The target is the spore protein YabP, from Clostridia.

Target sequence: MEEKRSSKHRLVLNDREILEINGVLNVDKFTDEDIVVSTERGTLNVKGEKMHMKQLNLDEGVIVVEGYVKTISYTEEIPAAEKGKGFLNRLFR

Starting binder sequence: SYERDVEEYARGLRTMKLLPEITVEQARAAYDFLAENIEEFRDMILKQAAARLKKEFPQYSRDTAAMFVLAYFAGAGLRLKPAKPGQ

The two are predicted to dock like this:
């Protein structure tokens, strides 16, 4: 029996007030205005107002945030050795 | 001041729905331990930090210990070590 590839990271946002995040590797920062989460697909940044941790499950890698969500963005991590060599060589030659 | 910082820490913990009933004295115990050992905790990801705190405060679940850690770092203006896939 063939199954579809499962997601390693998923967001569910209801009314910009309830944000469920799975695939959580680490909660790097959590304040009422600024949340930083390490995920299977990169670093997740959430900005909002009056945000609180509604649920936390470290074993399942799930958090649920309640509050007003303003922005959601990802930061890509690029190995410095590979990108730095190409860019710096062009810059300093 | 110390007393204001402990009271703010306790308030922060109570706003998390998992810890609405924590007393100032329970918060103080966790605050003091984290403050005394902060350099150790700064080298950890949240799961490691929660497990470490749970060894000192075994009455709390690991998820509850994680909330203690997150509230402390937020109040201190600190950020936990990020994790990469495979950690």
């Amino acid at each position: 029996m063939e199954e579809k590839r499962s997601s390693k990271h998923r967001l569910v946002l209801n009314d910009r007030e309830i944000l469920e995040i799975n695939g959580v590797l680490n909660v790097d920062k959590f304040t009422d205005e600024d949340i930083v989460v390490s995920t299977e697909r990169g670093t997740l940044n959430v900005k909002g107002e009056k945000m609180h941790m509604k649920q936390l499950n470290l074993d399942e890698g799930v958090i649920v945030v309640e509050g007003y969500v303003k922005t959601i963005s990802y930061t890509e991590e690029i190995p410095a050795a590979e990108k730095g060599k190409g860019f710096l060589n062009r810059l300093f030659r | 001041s110390y007393e204001r910082d402990v009271e703010e820490y306790a308030r922060g913990l109570r706003t998390m729905k998992l810890l609405p009933e924590i007393t100032v004295e329970q918060a103080r115990a966790a605050y003091d331990f984290l403050a005394e050992n902060i350099e150790e905790f700064r080298d950890m990801i949240l799961k490691q930090a929660a497990a470490r705190l749970k060894k000192e405060f075994p009455q709390y679940s690991r998820d509850t210990a994680a909330m203690f850690v997150l509230a402390y770092f937020a109040g201190a203006g600190l950020r936990l070590k990020p994790a990469k896939p495979g950690q």

All structures and all effects on binding described here are computed predictions, not measurements.

## Step 1: Ala74

This step puts leucine in place of Ala74, a residue in the binder's fourth helix that only grazes the target's Phe30 and Thr31. The swap is predicted to disfavor binding. The leucine settles against target Lys29 and Phe30, but the binder's Leu46 loses its hold on Asn26 and Val27, and its Leu80 trades a backbone hydrogen bond with Asp28 for one with Asn26. The added bulk probably nudges the binder along this target strand, at a cost that new contacts do not repay.

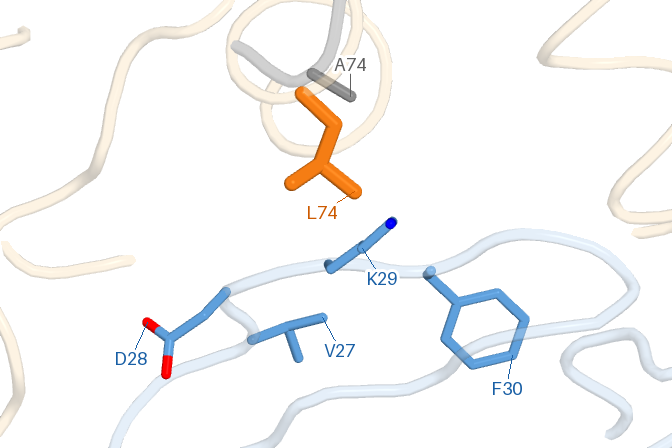
Leucine in place of Ala74 near target Lys29 and Phe30, with the old binder laid onto the new pose, the old side chain gray, the new one orange and target residues blue. Throughout, dashed lines are the polar contacts of just the one model drawn; a bond that most other predictions lack is treated as absent in the text.

## Step 2: Asp63 and Arg79

Asparagine goes in place of Asp63, in the fourth helix, and glutamate in place of Arg79, in the binder's tail loop. Asp63 rests on target Leu56 and hydrogen-bonds to the backbone of Leu58, while Arg79 touches Val36 and forms a salt bridge with Asp28. The pair is predicted to be binding-neutral and is not kept. Asn63 preserves the old contacts and adds a hydrogen bond to Leu56's backbone, and Glu79 pairs with target Lys29. With opposite charges side by side on the target, one salt bridge may simply replace another.

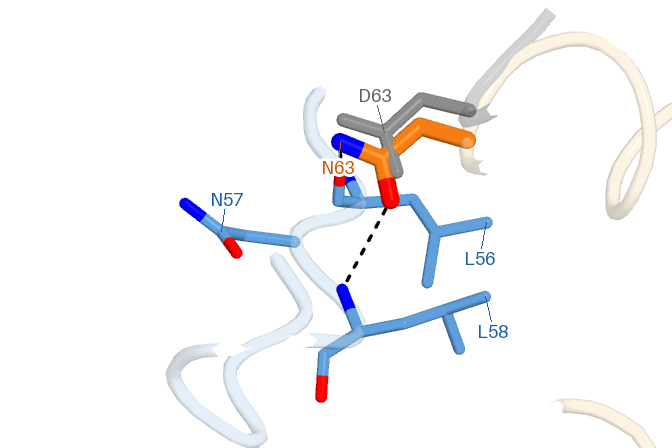
Asparagine in place of Asp63, beside target Leu56, Asn57 and Leu58.

## Step 3: Leu18

Next comes isoleucine in place of Leu18, a binder loop residue in light contact with the target's Lys54 and Leu56. The predicted effect on binding, judged against the running best, is neutral, so the starting design stays. Isoleucine skims the target from Met53 to Leu56. Reshaping a hydrophobic side chain of the same size probably matters little where contact is so loose.

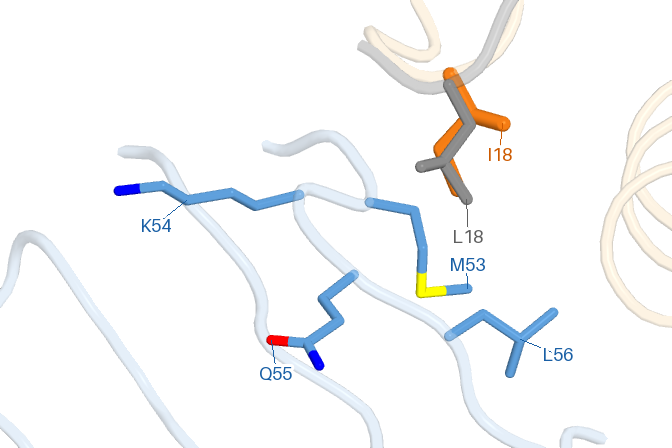
Isoleucine in place of Leu18, near target Met53 through Leu56.

## Step 4: Leu80

The swap is tyrosine in place of Leu80, a tail residue that lies against target Asp28 and shares a backbone hydrogen bond with it. In the model, this strongly disfavors binding. The pose shifts, leaving the tyrosine faintly touching the target's Asn89, Phe92 and Arg93, and the tail loses contacts with Leu25, Asn26 and Asp28. A large aromatic ring may not fit where the two backbones run close together.

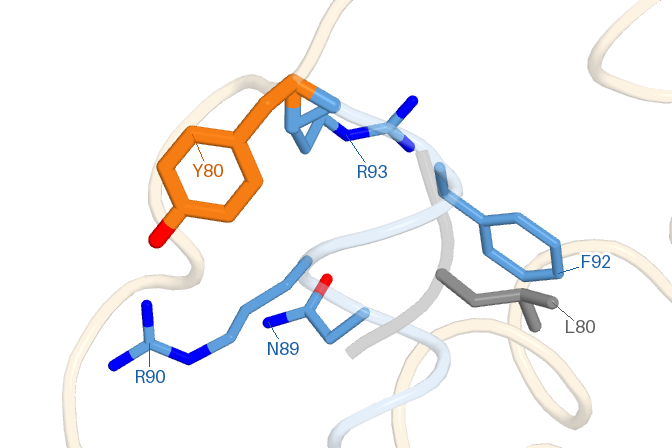
Tyrosine in place of Leu80 near target Asn89, Phe92 and Arg93, with the old binder laid onto the new pose.

## Step 5: Lys17

Here asparagine goes in place of Lys17, which sits in the binder's first helix and forms a salt bridge with target Glu66. The swap is a predicted gain for binding, and this design becomes the running best. Asn17 merely brushes target Met53, but its neighbors engage: Met16 meets Thr31 and makes a backbone hydrogen bond with Met53, and Leu18 leans on Met53 too. Giving up an exposed salt bridge seems to free this segment for a closer fit.

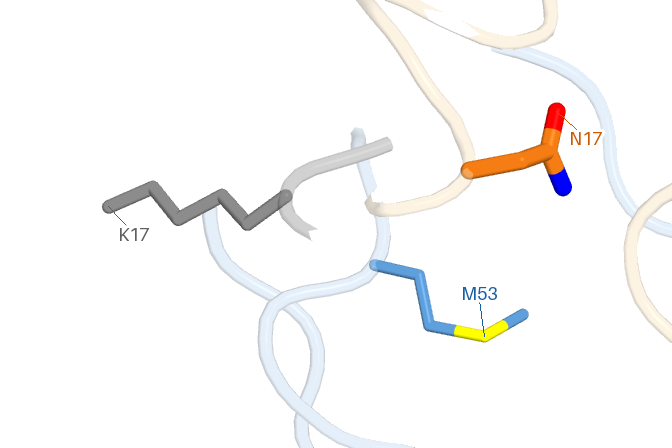
Asparagine in place of Lys17, near target Met53.

## Step 6: Thr15 and Ser61

This step combines valine in place of Thr15 with aspartate in place of Ser61. Thr15, in the first helix, grazes target His52, and Ser61, in a binder loop, has no lasting contact with the target. Against the running best, the computed effect on binding is a large reduction. The model cannot place the binder reliably. Added negative charge might be unwelcome near target Asp59, but the old contacts do not explain the result, and neither swap can be singled out.

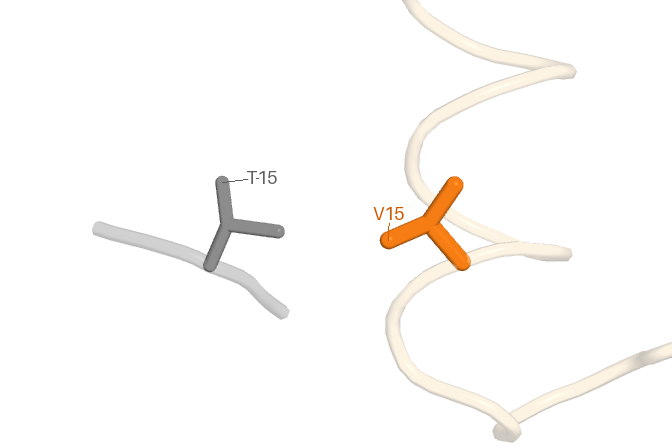
Valine in place of Thr15, laid onto the earlier design's pose, with no target residue close enough to draw.

## Step 7: Leu18 and Lys84

Glutamate goes in place of Leu18, which now lies along target Met53, Lys54 and Gln55, and aspartate in place of Lys84, a tail residue just touching Leu25. Together they are predicted to strongly disfavor binding, and no dependable complex emerges. Both swaps bring acidic groups near hydrophobic target side chains, which could be costly, though either might be responsible.

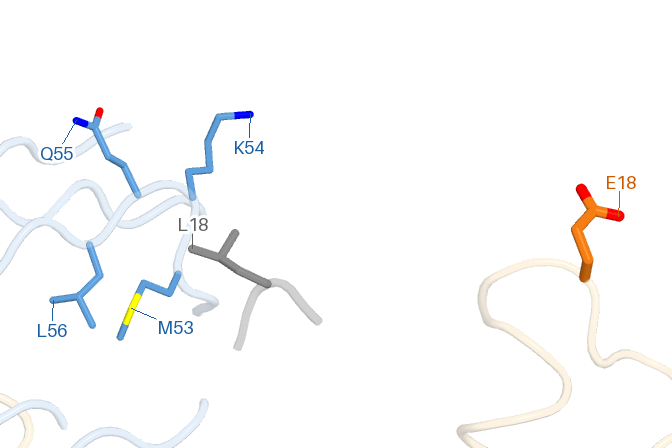
Glutamate in place of Leu18, laid onto the earlier design's pose beside target Met53 through Leu56.

## Step 8: Arg79

Glutamate in place of Arg79 is now tried alone, on a running best whose arginine rests against target Asp28. It is a large predicted loss for binding, and the binder's position becomes uncertain. Repulsion from Asp28 is plausible, yet the same glutamate was tolerated in step 2, where it reached Lys29. Its effect apparently depends on the rest of the binder.

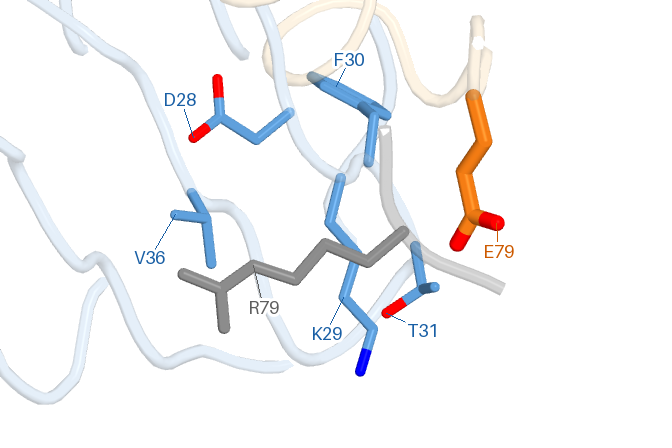
Glutamate in place of Arg79, laid onto the earlier design's pose near target Asp28, Lys29 and Val36.

## Step 9: Ala66

The swap is serine in place of the binder's Ala66, a fourth-helix residue at the fringe of target Leu56 and Leu58. Its modelled effect on binding, relative to the running best, is a reduction. Serine skims the same leucines, while the binder's Lys47 loses touch with Leu58 and its Pro85 with Glu40. A polar hydroxyl is probably a poor match for this greasy patch.

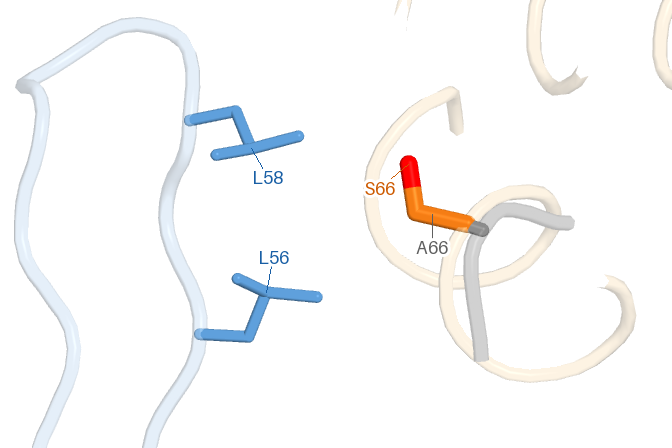
Serine in place of Ala66, near target Leu56 and Leu58.

## Step 10: Leu18 and Lys84

This time glycine goes in place of Leu18, which lies along target Met53 to Gln55, and histidine in place of Lys84, which grazes Leu25. The pair is predicted to favor binding, and both swaps join the running best. Gly18 hardly reaches Met53, while His84 hydrogen-bonds to target Glu77. The fourth helix also gains contacts, with Arg62 and Ala66 against target Leu58 and Met67 against Met53. Glycine may make room for that helix, or histidine may steady the tail, but their contributions cannot be separated.

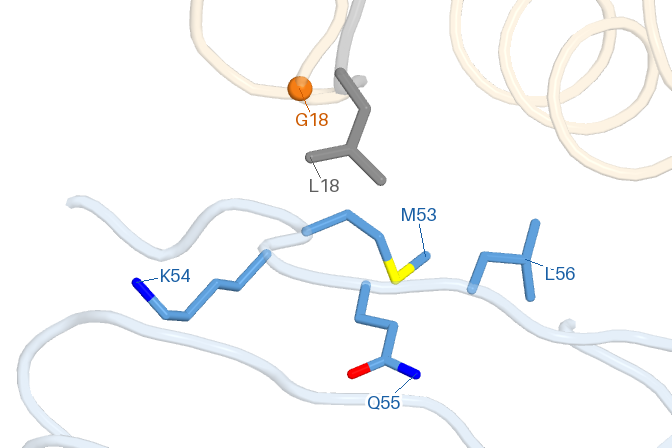
Glycine in place of Leu18, near target Met53 through Leu56.

## Step 11: Arg62

Aspartate goes in place of Arg62, a fourth-helix residue that lies against target Leu58 and forms a salt bridge with Asp59. The model rates this a large loss for binding and finds no trustworthy placement. Aspartate is short and would face a like charge, so it likely forfeits both interactions and adds repulsion.

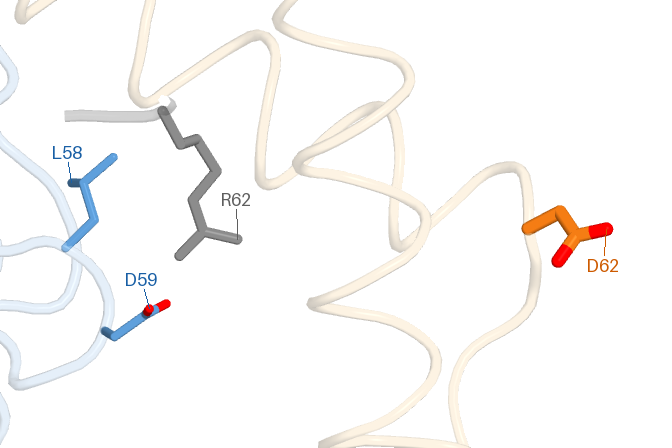
Aspartate in place of Arg62, laid onto the earlier design's pose beside target Leu58 and Asp59.

## Step 12: Thr15 and Arg79

This step pairs valine in place of Thr15, still only grazing target His52, with glutamate in place of Arg79, which now leans on Lys29. Judged against the running best, the predicted effect on binding is neutral, and neither swap is kept. Each new residue touches the same partner as the old one. As in step 2, glutamate may be tolerated when it can lie beside the positive Lys29.

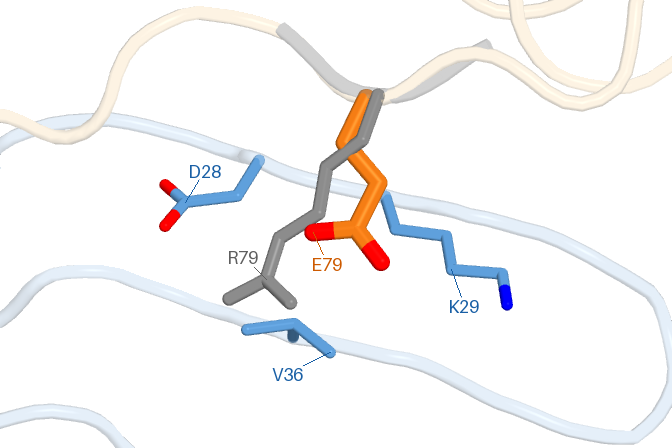
Glutamate in place of Arg79, near target Asp28, Lys29 and Val36.

## Step 13: Glu8 and Thr15

Both swaps are in the first helix: alanine in place of Glu8, which has no steady target contact, and valine in place of Thr15, at the edge of target His52. They are predicted to strongly disfavor binding, leaving the complex poorly defined. The contacts offer no explanation. Valine was tolerated in step 12, so suspicion falls on the loss of Glu8 or on the combination.

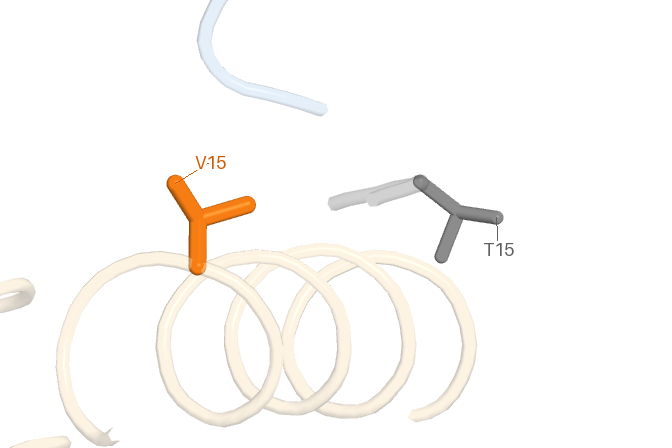
Valine in place of Thr15, laid onto the earlier design's pose, with no target residue within drawing range.

## Step 14: Ala66

Now leucine goes in place of Ala66, whose methyl group sits against target Leu58. This is a large computed loss for binding, with no reliable pose. Although leucine matches the patch chemically, it probably needs more room than the helix has. Taken with the serine result, this suggests a position that needs to be both small and nonpolar.

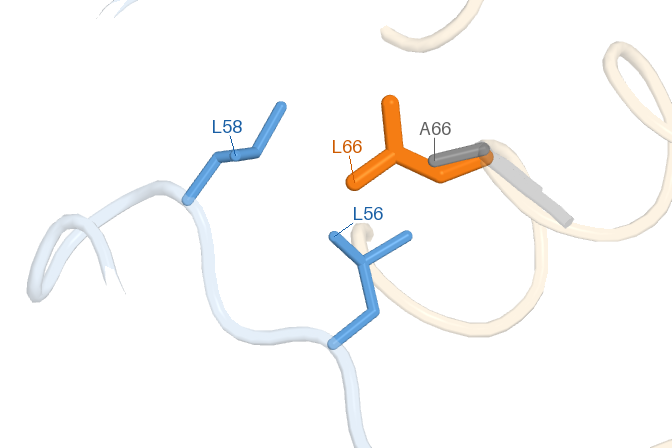
Leucine in place of Ala66, laid onto the earlier design's pose beside target Leu56 and Leu58.

## Step 15: Ala83

The swap is glutamate in place of Ala83, a tail residue that nestles against target Leu25 and hydrogen-bonds through its backbone to Ser38. Compared with the running best, the expected effect on binding is a large reduction. Glu83 only skims the target's Asn26, Asp28 and Ser38, while the binder's Leu80 comes away from Asp28 and its Pro85 from Leu25. A long, charged side chain in this snug spot likely lifts the tail.

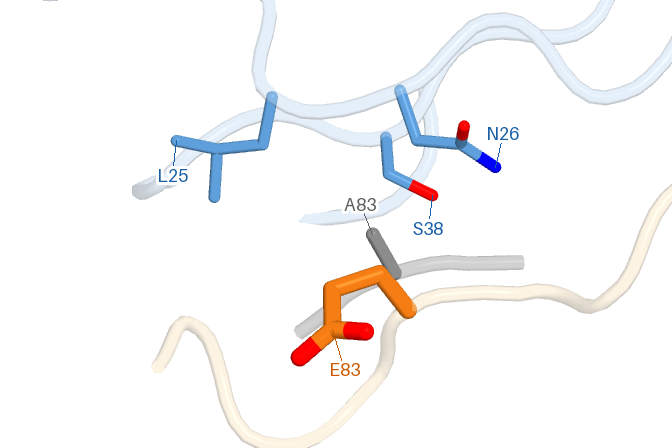
Glutamate in place of Ala83, near target Leu25, Asn26 and Ser38.

## Step 16: Leu80

Valine goes in place of Leu80, which lies against target Asp28 and is hydrogen-bonded to it backbone to backbone. The swap is predicted to favor binding and is carried forward. Valine keeps both interactions, though the binder's Arg62 slips off target Leu58. The contacts show no obvious gain, but compact, beta-branched valine prefers an extended backbone and may suit pairing with the target strand, where bulky tyrosine fared poorly.

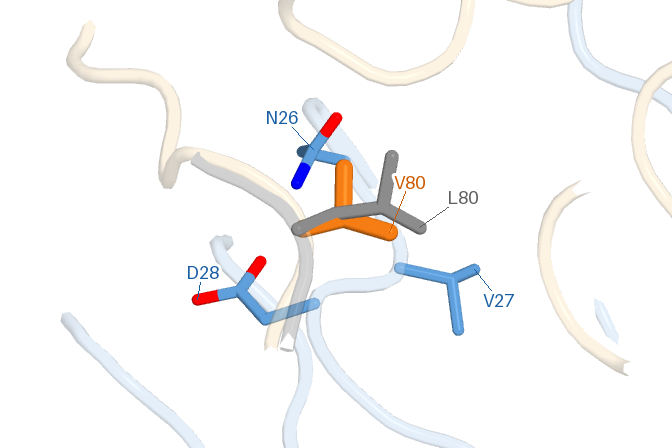
Valine in place of Leu80, beside target Asn26, Val27 and Asp28.

## Step 17: Ile45

This step puts valine in place of Ile45, a binder loop residue that just brushes target Asn26. The swap is modelled as binding-neutral and is not kept. Valine makes the same faint contact, so the missing methyl group probably contributes little.

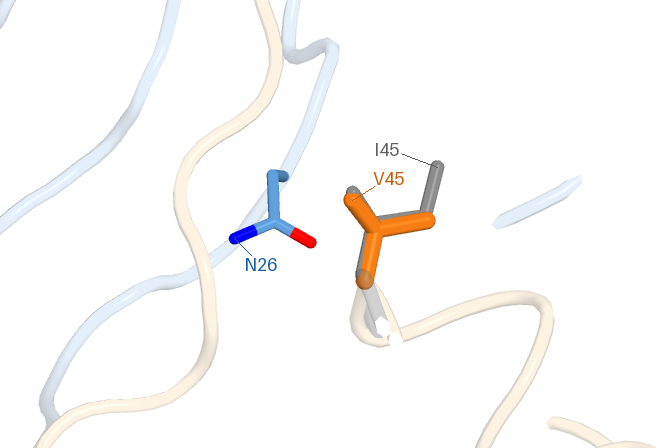
Valine in place of Ile45, near target Asn26.

## The resulting design

The best design overall comes from step 16 and carries Asn17, Gly18, Val80 and His84. It is predicted to bind far better than the starting design, with a confidently modelled interface.

Final binder sequence: SYERDVEEYARGLRTMNGLPEITVEQARAAYDFLAENIEEFRDMILKQAAARLKKEFPQYSRDTAAMFVLAYFAGAGLRVKPAHPGQ

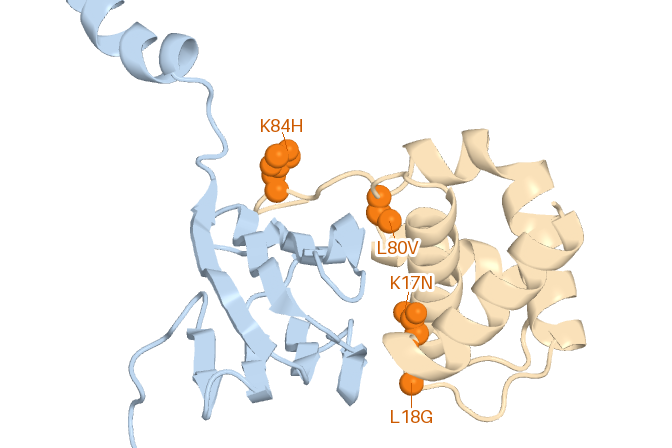
The whole final complex, with the target pale blue, the binder pale orange and the side chains that differ from the start as orange spheres.

## What YabP asks of a binder

The predictions favor a tail that runs closely along the target's Leu25 to Asp28. Binder positions 80, 81 and 83 supply backbone hydrogen bonds to Asp28, Asn26 and Ser38, and Pro85 covers Leu25. Compact side chains suit this stretch, with valine at 80 and alanine at 83. Binder Leu46 and Leu70 add hydrophobic contact with target Val27.

They also favor close, mostly nonpolar contact with the target's Met53, Leu56 and Leu58, from binder Leu46, Met67 and a small alanine at 66. Alongside, Arg62 provides a positive partner for target Asp59, and Asp63 hydrogen-bonds to Leu58's backbone. Asparagine at 17 is preferred to lysine, apparently because it lets Met16 pair with Met53's backbone. Glycine at 18 and histidine at 84 are supported only as a pair.

The changes to avoid, by these predictions, are extra bulk at binder positions 66, 74 and 80, a hydroxyl at 66, and acidic residues at 62, at 83, or at 18 and 84 together. Glutamate at 79 is risky, with no predicted gain in any design tried and a large loss in one.